Interviewer: What surface of the target does the binder cover?

Designer: The target is a DUF2513 domain-containing protein from Paracoccus. The helical minibinder lies across exposed strands, a glycine-containing loop and an acidic patch. All structures and outcomes here are computed predictions, with no measurement behind them.

Interviewer: The target sequence is: MKLDLDLIRDILLWIEENQSIAHDDIHDIELPGHNDHEVAYHVARLAKAGFVDATLQRVGGTDPGEIFLLYSIHAIEWPGHDLLEHLRDKTAMERAKGLLKAAGVKTLTELFKALQAEGADRLRLYLGGEI

The 91-residue starting binder is: DDDDDILAAFLDLFFEFLRLLLFAARNRQATPEVLRMIFNRFHSRILREMRRRRGASGSASDMAERFLREGREILQAFLDDVRDDDDDRRR

Backbone model:
């Protein structure tokens, strides 16, 4: 399944908006235009890359079409908050999509590293130009 | 939306919950953690549907409570079966 940055942003926004101290765990996310398998797949990718703290359980056989992914999302991790800021508005999302098209960026972790590196380069240029 | 449409929506969620429980059991993956996660997903979906329907019918809360109560009883039955199997296997 292909990485969908709009879905990643919408999942992170959902968690940000729907968590409270009294009932923080999220057991299901419903997003228009995305089926349950797409959402669960992207939650699993976020969790395995360390962007969200979630419990994951796979149910089913070895065939991908016979697998159901269960999740309980406990929190967004600090890198997840940073990732969301790189996706939050239209300009940030377009930059992230451009980096995802770049050669050598195949994973969410690689994308995040590229986003961080670009941010550091921009800060250096800004500070060097402030003479 | 009338009460029949609301009931049909809750029934769809309830049958999805049952299918997932049976799917986990058939694959020998009906551990207590998996069973509780299946119920928690069902619980979340029922509450969201209730909130969507609450403006259309005053019975939406009562229906949601009934389905959640039935789901908890079924969950407990599955948990009891797993507990009995664990005791047998430890021998």

Each round alters the parent, the best binder so far. The first tries Leu20→Met + Ile38→Phe, where binder helices 1 and 2 rest on the target's Phe68 and Leu70, respectively. What happens?

Designer: It ranks far worse, with no reliable docking. These hydrophobic contacts may depend on shape as well as greasiness.

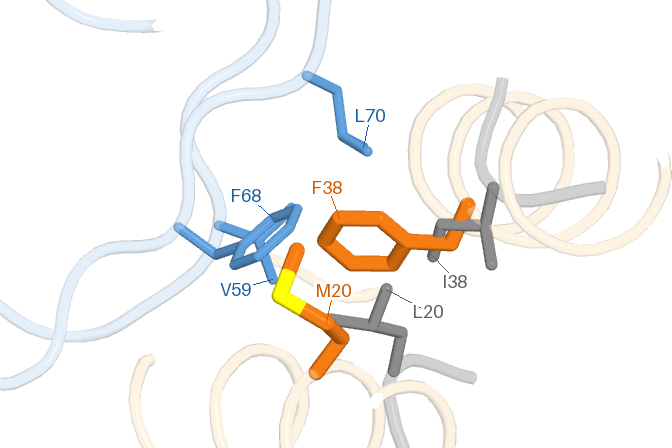
Leu20→Met + Ile38→Phe overlaid on the parent's pose near target Phe68 and Leu70, with old side chains gray, new ones orange and target residues blue. In every panel, a dashed line is a polar contact in that particular model; the text counts only contacts that most of the models share.

Interviewer: Next is Arg45→Lys + Arg48→Gln + Arg54→Ser, in helix 2. Arg45 forms salt bridges with target Asp28 and Asp36, Arg48 with Asp28 and Glu30, and Arg54 has no steady partner.

Designer: This is a poorer predicted binder. Lys45 keeps its bridges and adds Glu30. Gln48 hydrogen-bonds to Asp28 and touches target Trp14 and Glu30, but cannot form salt bridges, and the binder's Arg41 loses Asp28. Less positive charge against the acidic patch probably costs something.

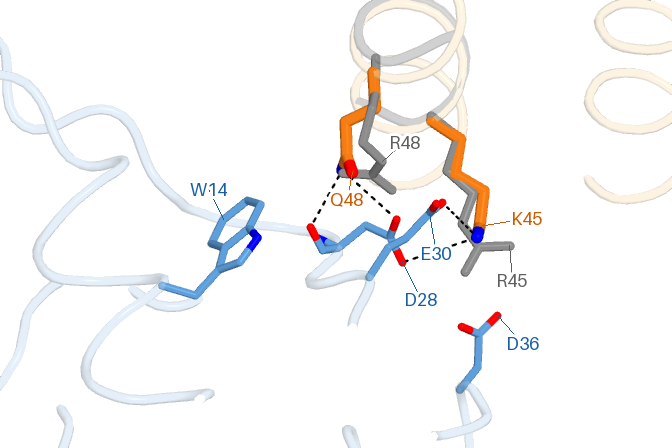
Arg45→Lys + Arg48→Gln beside target Trp14, Asp28, Glu30 and Asp36.

Interviewer: What about Ala9→Arg + Arg48→Gln? Ala9, in helix 1, has no lasting target contact.

Designer: The pair is expected to hurt greatly. Arg9 bridges to target Glu30, while Gln48 only leans on Trp14. A charge supplied from elsewhere apparently cannot replace Arg48.

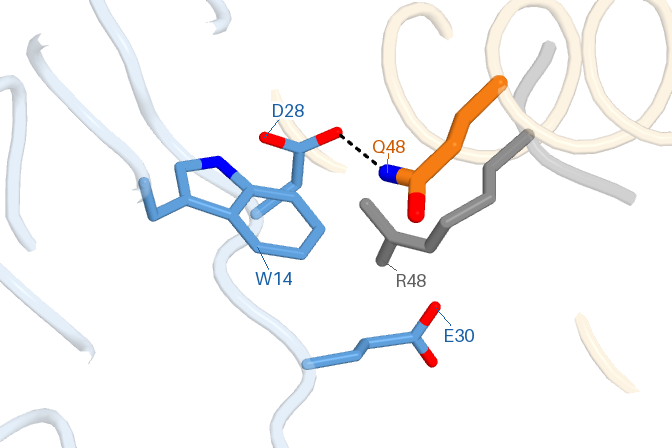
Arg48→Gln near target Trp14, Asp28 and Glu30.

Interviewer: Now Phe23→Leu + Asn27→His + Arg48→Gln. In helix 1, Phe23 covers target Val59, Gly60 and Glu66, and Asn27 meets Gly60.

Designer: It ranks much worse and has no dependable pose. Both ends of the interface change, so blame cannot be assigned.

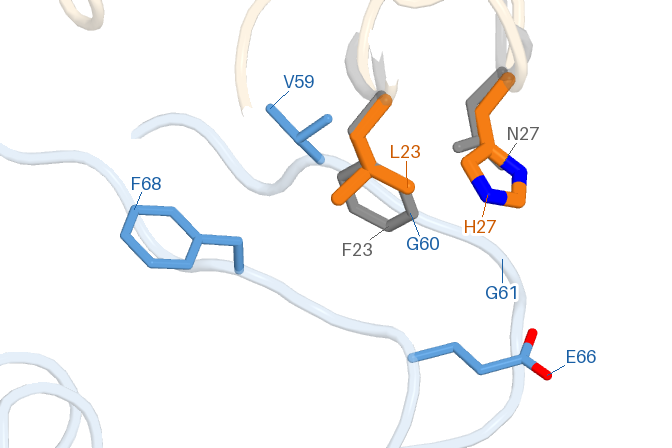
Phe23→Leu + Asn27→His overlaid on the parent's pose near target Val59, Gly60 and Glu66.

Interviewer: And Asn40→Asp + Arg41→Phe + Arg45→Asp? Asn40 touches the target's His27. Arg41 lies against target Phe68 and, like Arg45, pairs with Asp28 and Asp36.

Designer: That is predicted to be strongly deleterious, leaving the docking uncertain. Positive charges go and negative ones arrive opposite an acidic surface, so repulsion is likely.

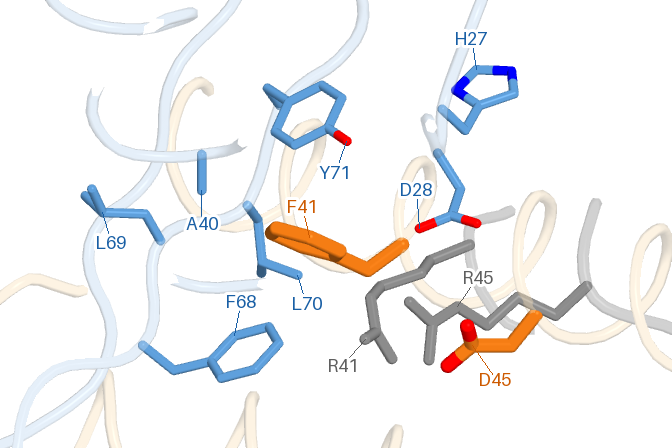
Arg41→Phe + Arg45→Asp overlaid on the parent's pose near target His27, Asp28 and Phe68.

Interviewer: Then Arg41→His + Ser44→Gln, where Ser44 only grazes target His27 and Asp28?

Designer: It is a far poorer predicted binder, with no credible pose. Histidine is shorter than arginine and mostly uncharged, so it probably cannot sustain the salt bridges; Gln44 may contribute too.

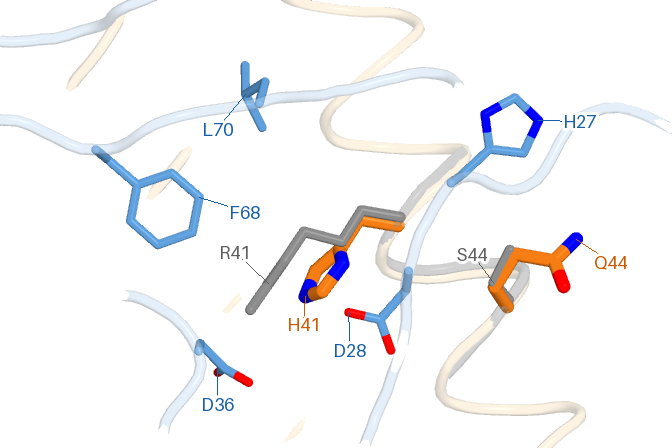
Arg41→His + Ser44→Gln overlaid on the parent's pose near target His27, Asp28 and Asp36.

Interviewer: How does Phe23→Tyr + Ile38→Asn fare, at the contacts with target Val59 and Leu70?

Designer: It is expected to reduce affinity sharply, and no clear docking emerges. Both add polarity at hydrophobic contacts, which may leave hydrogen-bonding groups unsatisfied.

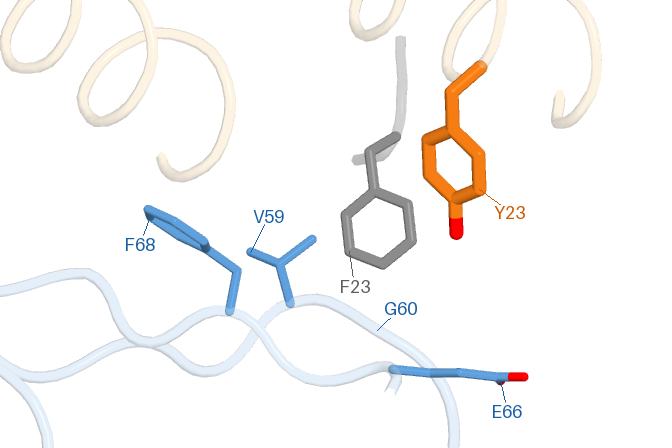
Phe23→Tyr overlaid on the parent's pose near target Val59, Gly60 and Glu66.

Interviewer: Take Phe23→His + Val34→Met + Ile38→Leu. Val34, in helix 2, sits against target Gln57.

Designer: This ranks far below the parent, without a trustworthy pose. A polar ring and reshaped hydrophobic side chains could each disturb the fit over the strands.

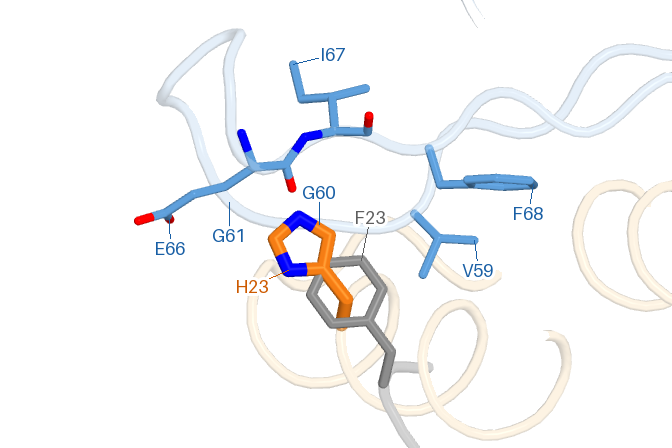
Phe23→His overlaid on the parent's pose near target Val59, Gly60 and Glu66.

Interviewer: What of Phe23→Leu + Glu33→Leu? Glu33, in helix 2, hydrogen-bonds to target Gln57.

Designer: It ranks better and becomes the parent. Leu23 still covers Val59 and Gly60, and Leu33 rests against Gln57. The binder's Arg48 gains a hydrogen bond to the target's Asp28 backbone, while Arg41 stops nestling against Asp28. Nonpolar packing may suit this spot, or shedding a negative charge may suit an acidic target; neither substitution is isolated.

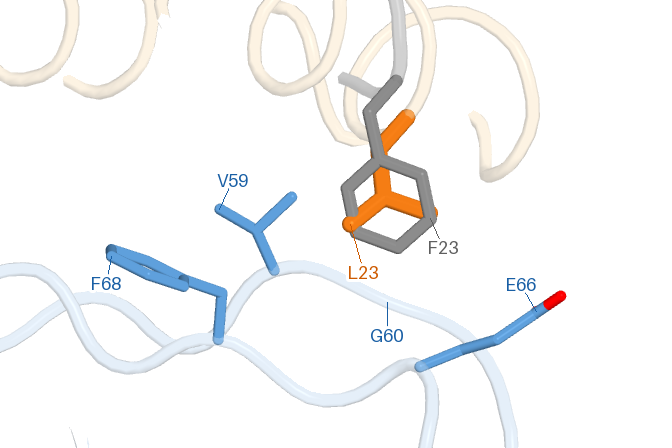
Phe23→Leu beside target Val59, Gly60, Glu66 and Phe68.

Interviewer: On that parent comes Leu7→Arg + Arg48→Gln + Glu70→Met. Of these binder residues, only Arg48 steadily engages the target.

Designer: A large drop in affinity is expected. Gln48 merely brushes target Trp14, Asp28 and Glu30, although the binder's Arg45 picks up Glu30. Losing Arg48's bonds is the likeliest cause, as the other new residues stay clear of the target.

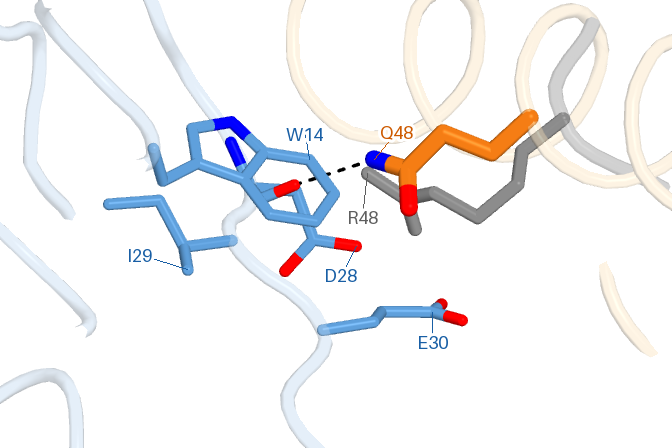
Arg48→Gln near target Trp14, Asp28 and Glu30.

Interviewer: And Arg45→Phe + Arg48→Thr, both at salt bridges to the acidic patch?

Designer: They are expected to hurt badly, and the binder finds no convincing placement. Neither replacement can balance the target's carboxylates, which plausibly explains it.

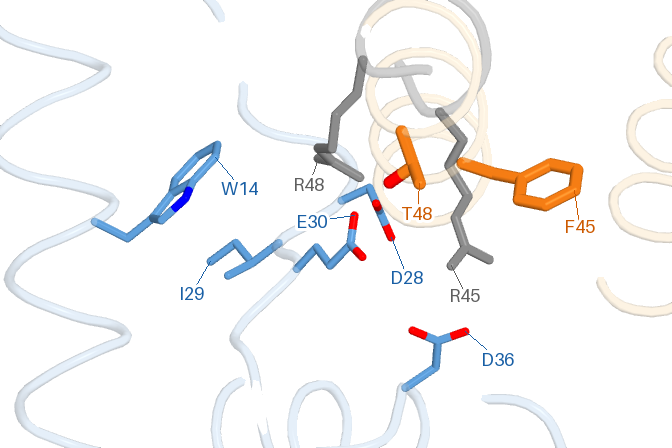
Arg45→Phe + Arg48→Thr overlaid on the parent's pose near target Asp28, Glu30 and Asp36.

Interviewer: Consider Met37→Leu + Ile38→Phe. Met37 spans target Thr55, Gln57, Leu70 and Tyr71, beside Ile38's contact with Leu70.

Designer: It ranks far worse, with the pose unresolved. Leucine may lack methionine's flexible reach, and phenylalanine may crowd Leu70.

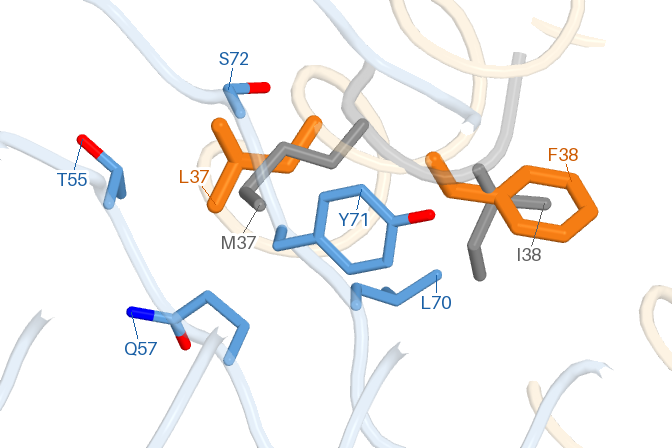
Met37→Leu + Ile38→Phe overlaid on the parent's pose near target Thr55, Gln57, Leu70 and Tyr71.

Interviewer: Next, Asp12→Glu + Arg41→Lys + Arg48→Gln. Asp12 has no steady target partner, while both arginines bridge to the acidic patch.

Designer: The combination is predicted to be highly deleterious. Lys41 keeps the bridges to target Asp28 and Asp36 but loses Phe68, and Gln48 retains only the hydrogen bond to Asp28's backbone. Either loss could matter.

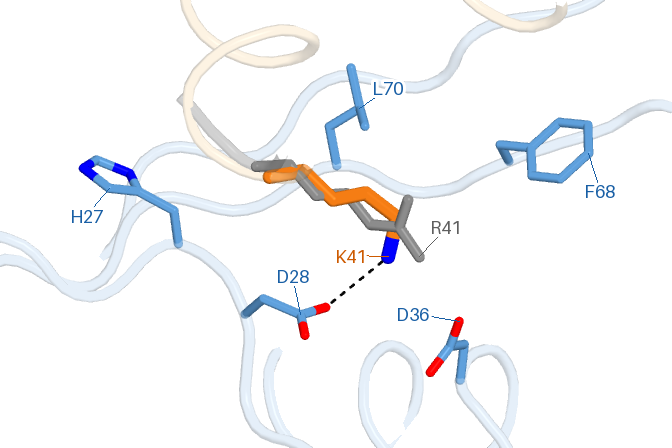
Arg41→Lys beside target Asp28, Asp36 and Phe68.

Interviewer: What about Asn27→His + Arg48→Gln? The binder's Asn27 now touches target Gly60 and hydrogen-bonds to the Gly61 backbone.

Designer: It is a much poorer predicted binder, lacking a reliable pose. Suspicion falls on Gln48, since every variant carrying it has fallen behind.

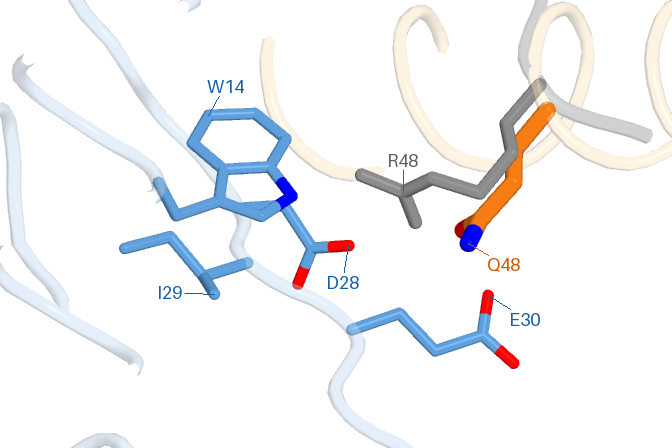
Arg48→Gln overlaid on the parent's pose near target Trp14, Asp28 and Glu30.

Interviewer: Then Asn27→His + Arg45→Lys + Phe78→Arg? Asn27 meets that glycine loop, Arg45 bridges target Asp28 and Asp36, and Phe78, in helix 3, has no steady target contact.

Designer: This is expected to enhance affinity, and it becomes the parent. The binder's His27 lies on Gly60 and Gly61, keeps the backbone hydrogen bond and adds one to target Glu66. Lys45 preserves its bridges, Arg41 loses its bridge to Asp28, and Arg78 stays off the target. The histidine's fuller contact is a plausible reason, though not isolated.

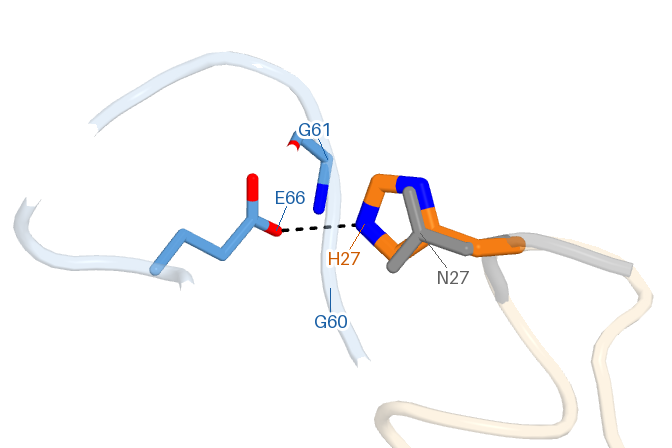
Asn27→His beside target Gly60, Gly61 and Glu66.

Interviewer: And Ser59→Ala + Asp62→Gly, in binder helix 3, away from the target?

Designer: They are predicted to be neutral, so the parent stays. Neither new residue reaches the target, which probably explains it.

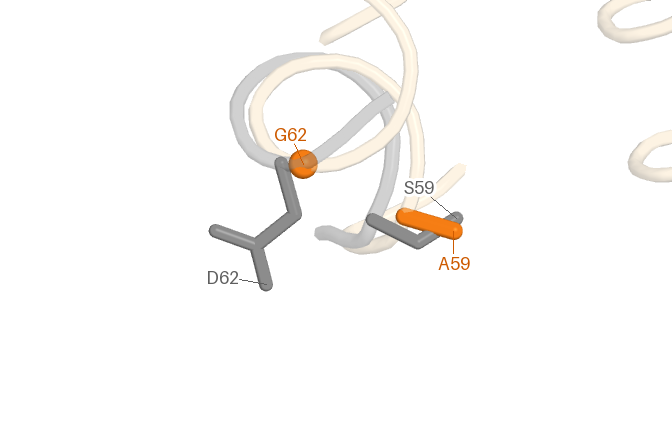
Ser59→Ala + Asp62→Gly, with no target residue close enough to draw.

Interviewer: How about Leu20→Phe + Met37→His + Ser44→Asp? Leu20 rests on target Phe68, Met37 spans the strands, and Ser44 skims Asp28.

Designer: It ranks far worse, with no believable docking. Extra bulk, a polar ring on Leu70 and an acid near Asp28 are all possible causes.

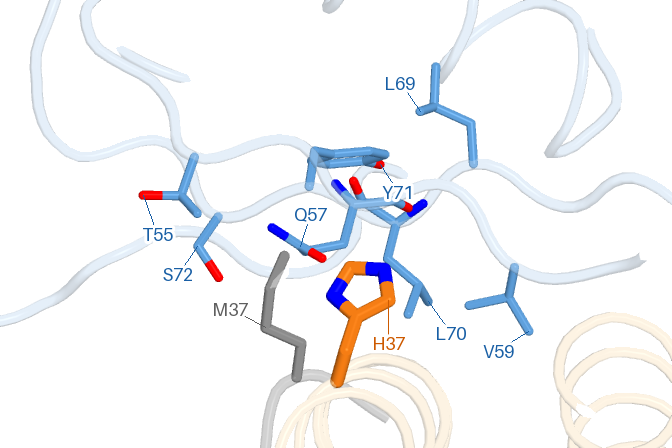
Met37→His overlaid on the parent's pose near target Thr55, Gln57, Leu70 and Tyr71.

Interviewer: Now Val34→Ile + Arg48→Gln, altering the contacts with target Gln57 and with Asp28 and Glu30.

Designer: Expect it to hurt severely, as the model cannot place the binder with confidence. Isoleucine adds just one carbon, so the missing charge seems the likelier cause.

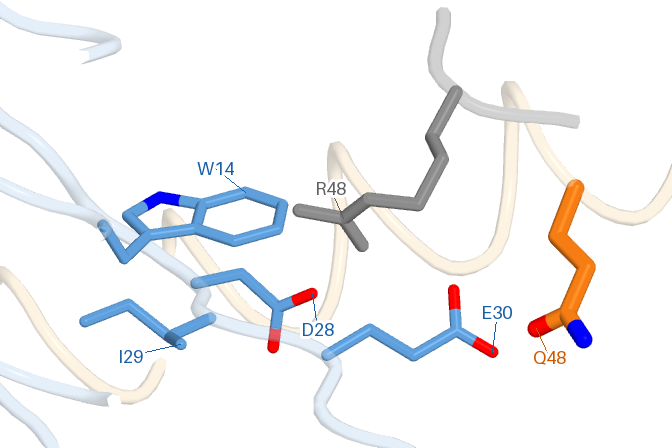
Arg48→Gln overlaid on the parent's pose near target Trp14, Asp28 and Glu30.

Interviewer: And Asp12→Glu + Val34→Ile, pairing a position off the interface with that Gln57 contact?

Designer: It ranks about the same, and the parent is kept. Ile34 touches target Val59 as well as Gln57, with no evident gain, and Glu12 has no steady contact. This tolerance further implicates Arg48→Gln in the previous round.

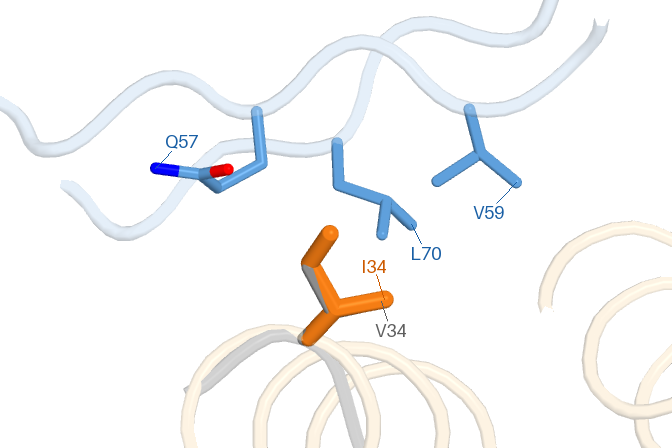
Val34→Ile beside target Gln57, Val59 and Leu70.

Interviewer: Which design comes out best overall?

Designer: The one carrying Phe23→Leu + Asn27→His + Glu33→Leu + Arg45→Lys + Phe78→Arg. It ranks far better than the start, with a confidently predicted interface.

Its sequence is: DDDDDILAAFLDLFFEFLRLLLLAARHRQATPLVLRMIFNRFHSKILREMRRRRGASGSASDMAERFLREGREILQARLDDVRDDDDDRRR

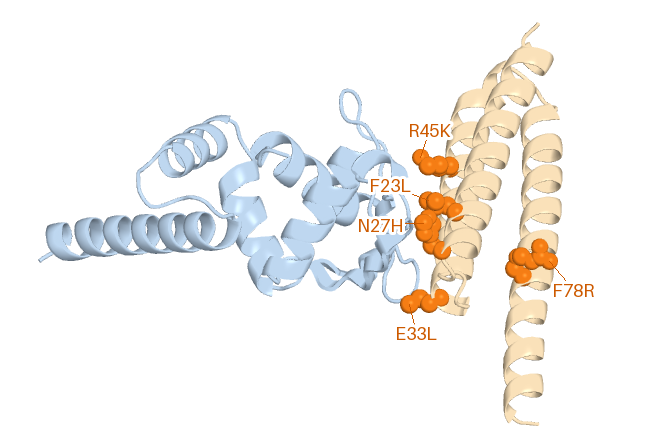
The final complex, with the target pale blue, the binder pale orange and side chains that differ from the start as orange spheres.

Interviewer: So what does this target want from a binder?

Designer: The predictions favor positive side chains facing target Asp28, Glu30 and Asp36: above all Arg48, with Arg41 and a lysine or arginine at 45. The binder's Arg52 and Arg26 add bridges to target Glu30 and Glu66.

Across the strands, they favor fitted hydrophobic residues: binder Leu20 on Phe68, Met37 and Ile38 on Leu70, and Leu33 with valine or isoleucine at 34 on Gln57. At the target's glycine loop, they favor Leu23 for packing and histidine at 27 for hydrogen bonds.

They disfavor neutralizing Arg48, placing acids opposite the acidic patch, and putting bulky or polar replacements at binder positions 20, 37 and 38, though all of these were tried only alongside other substitutions.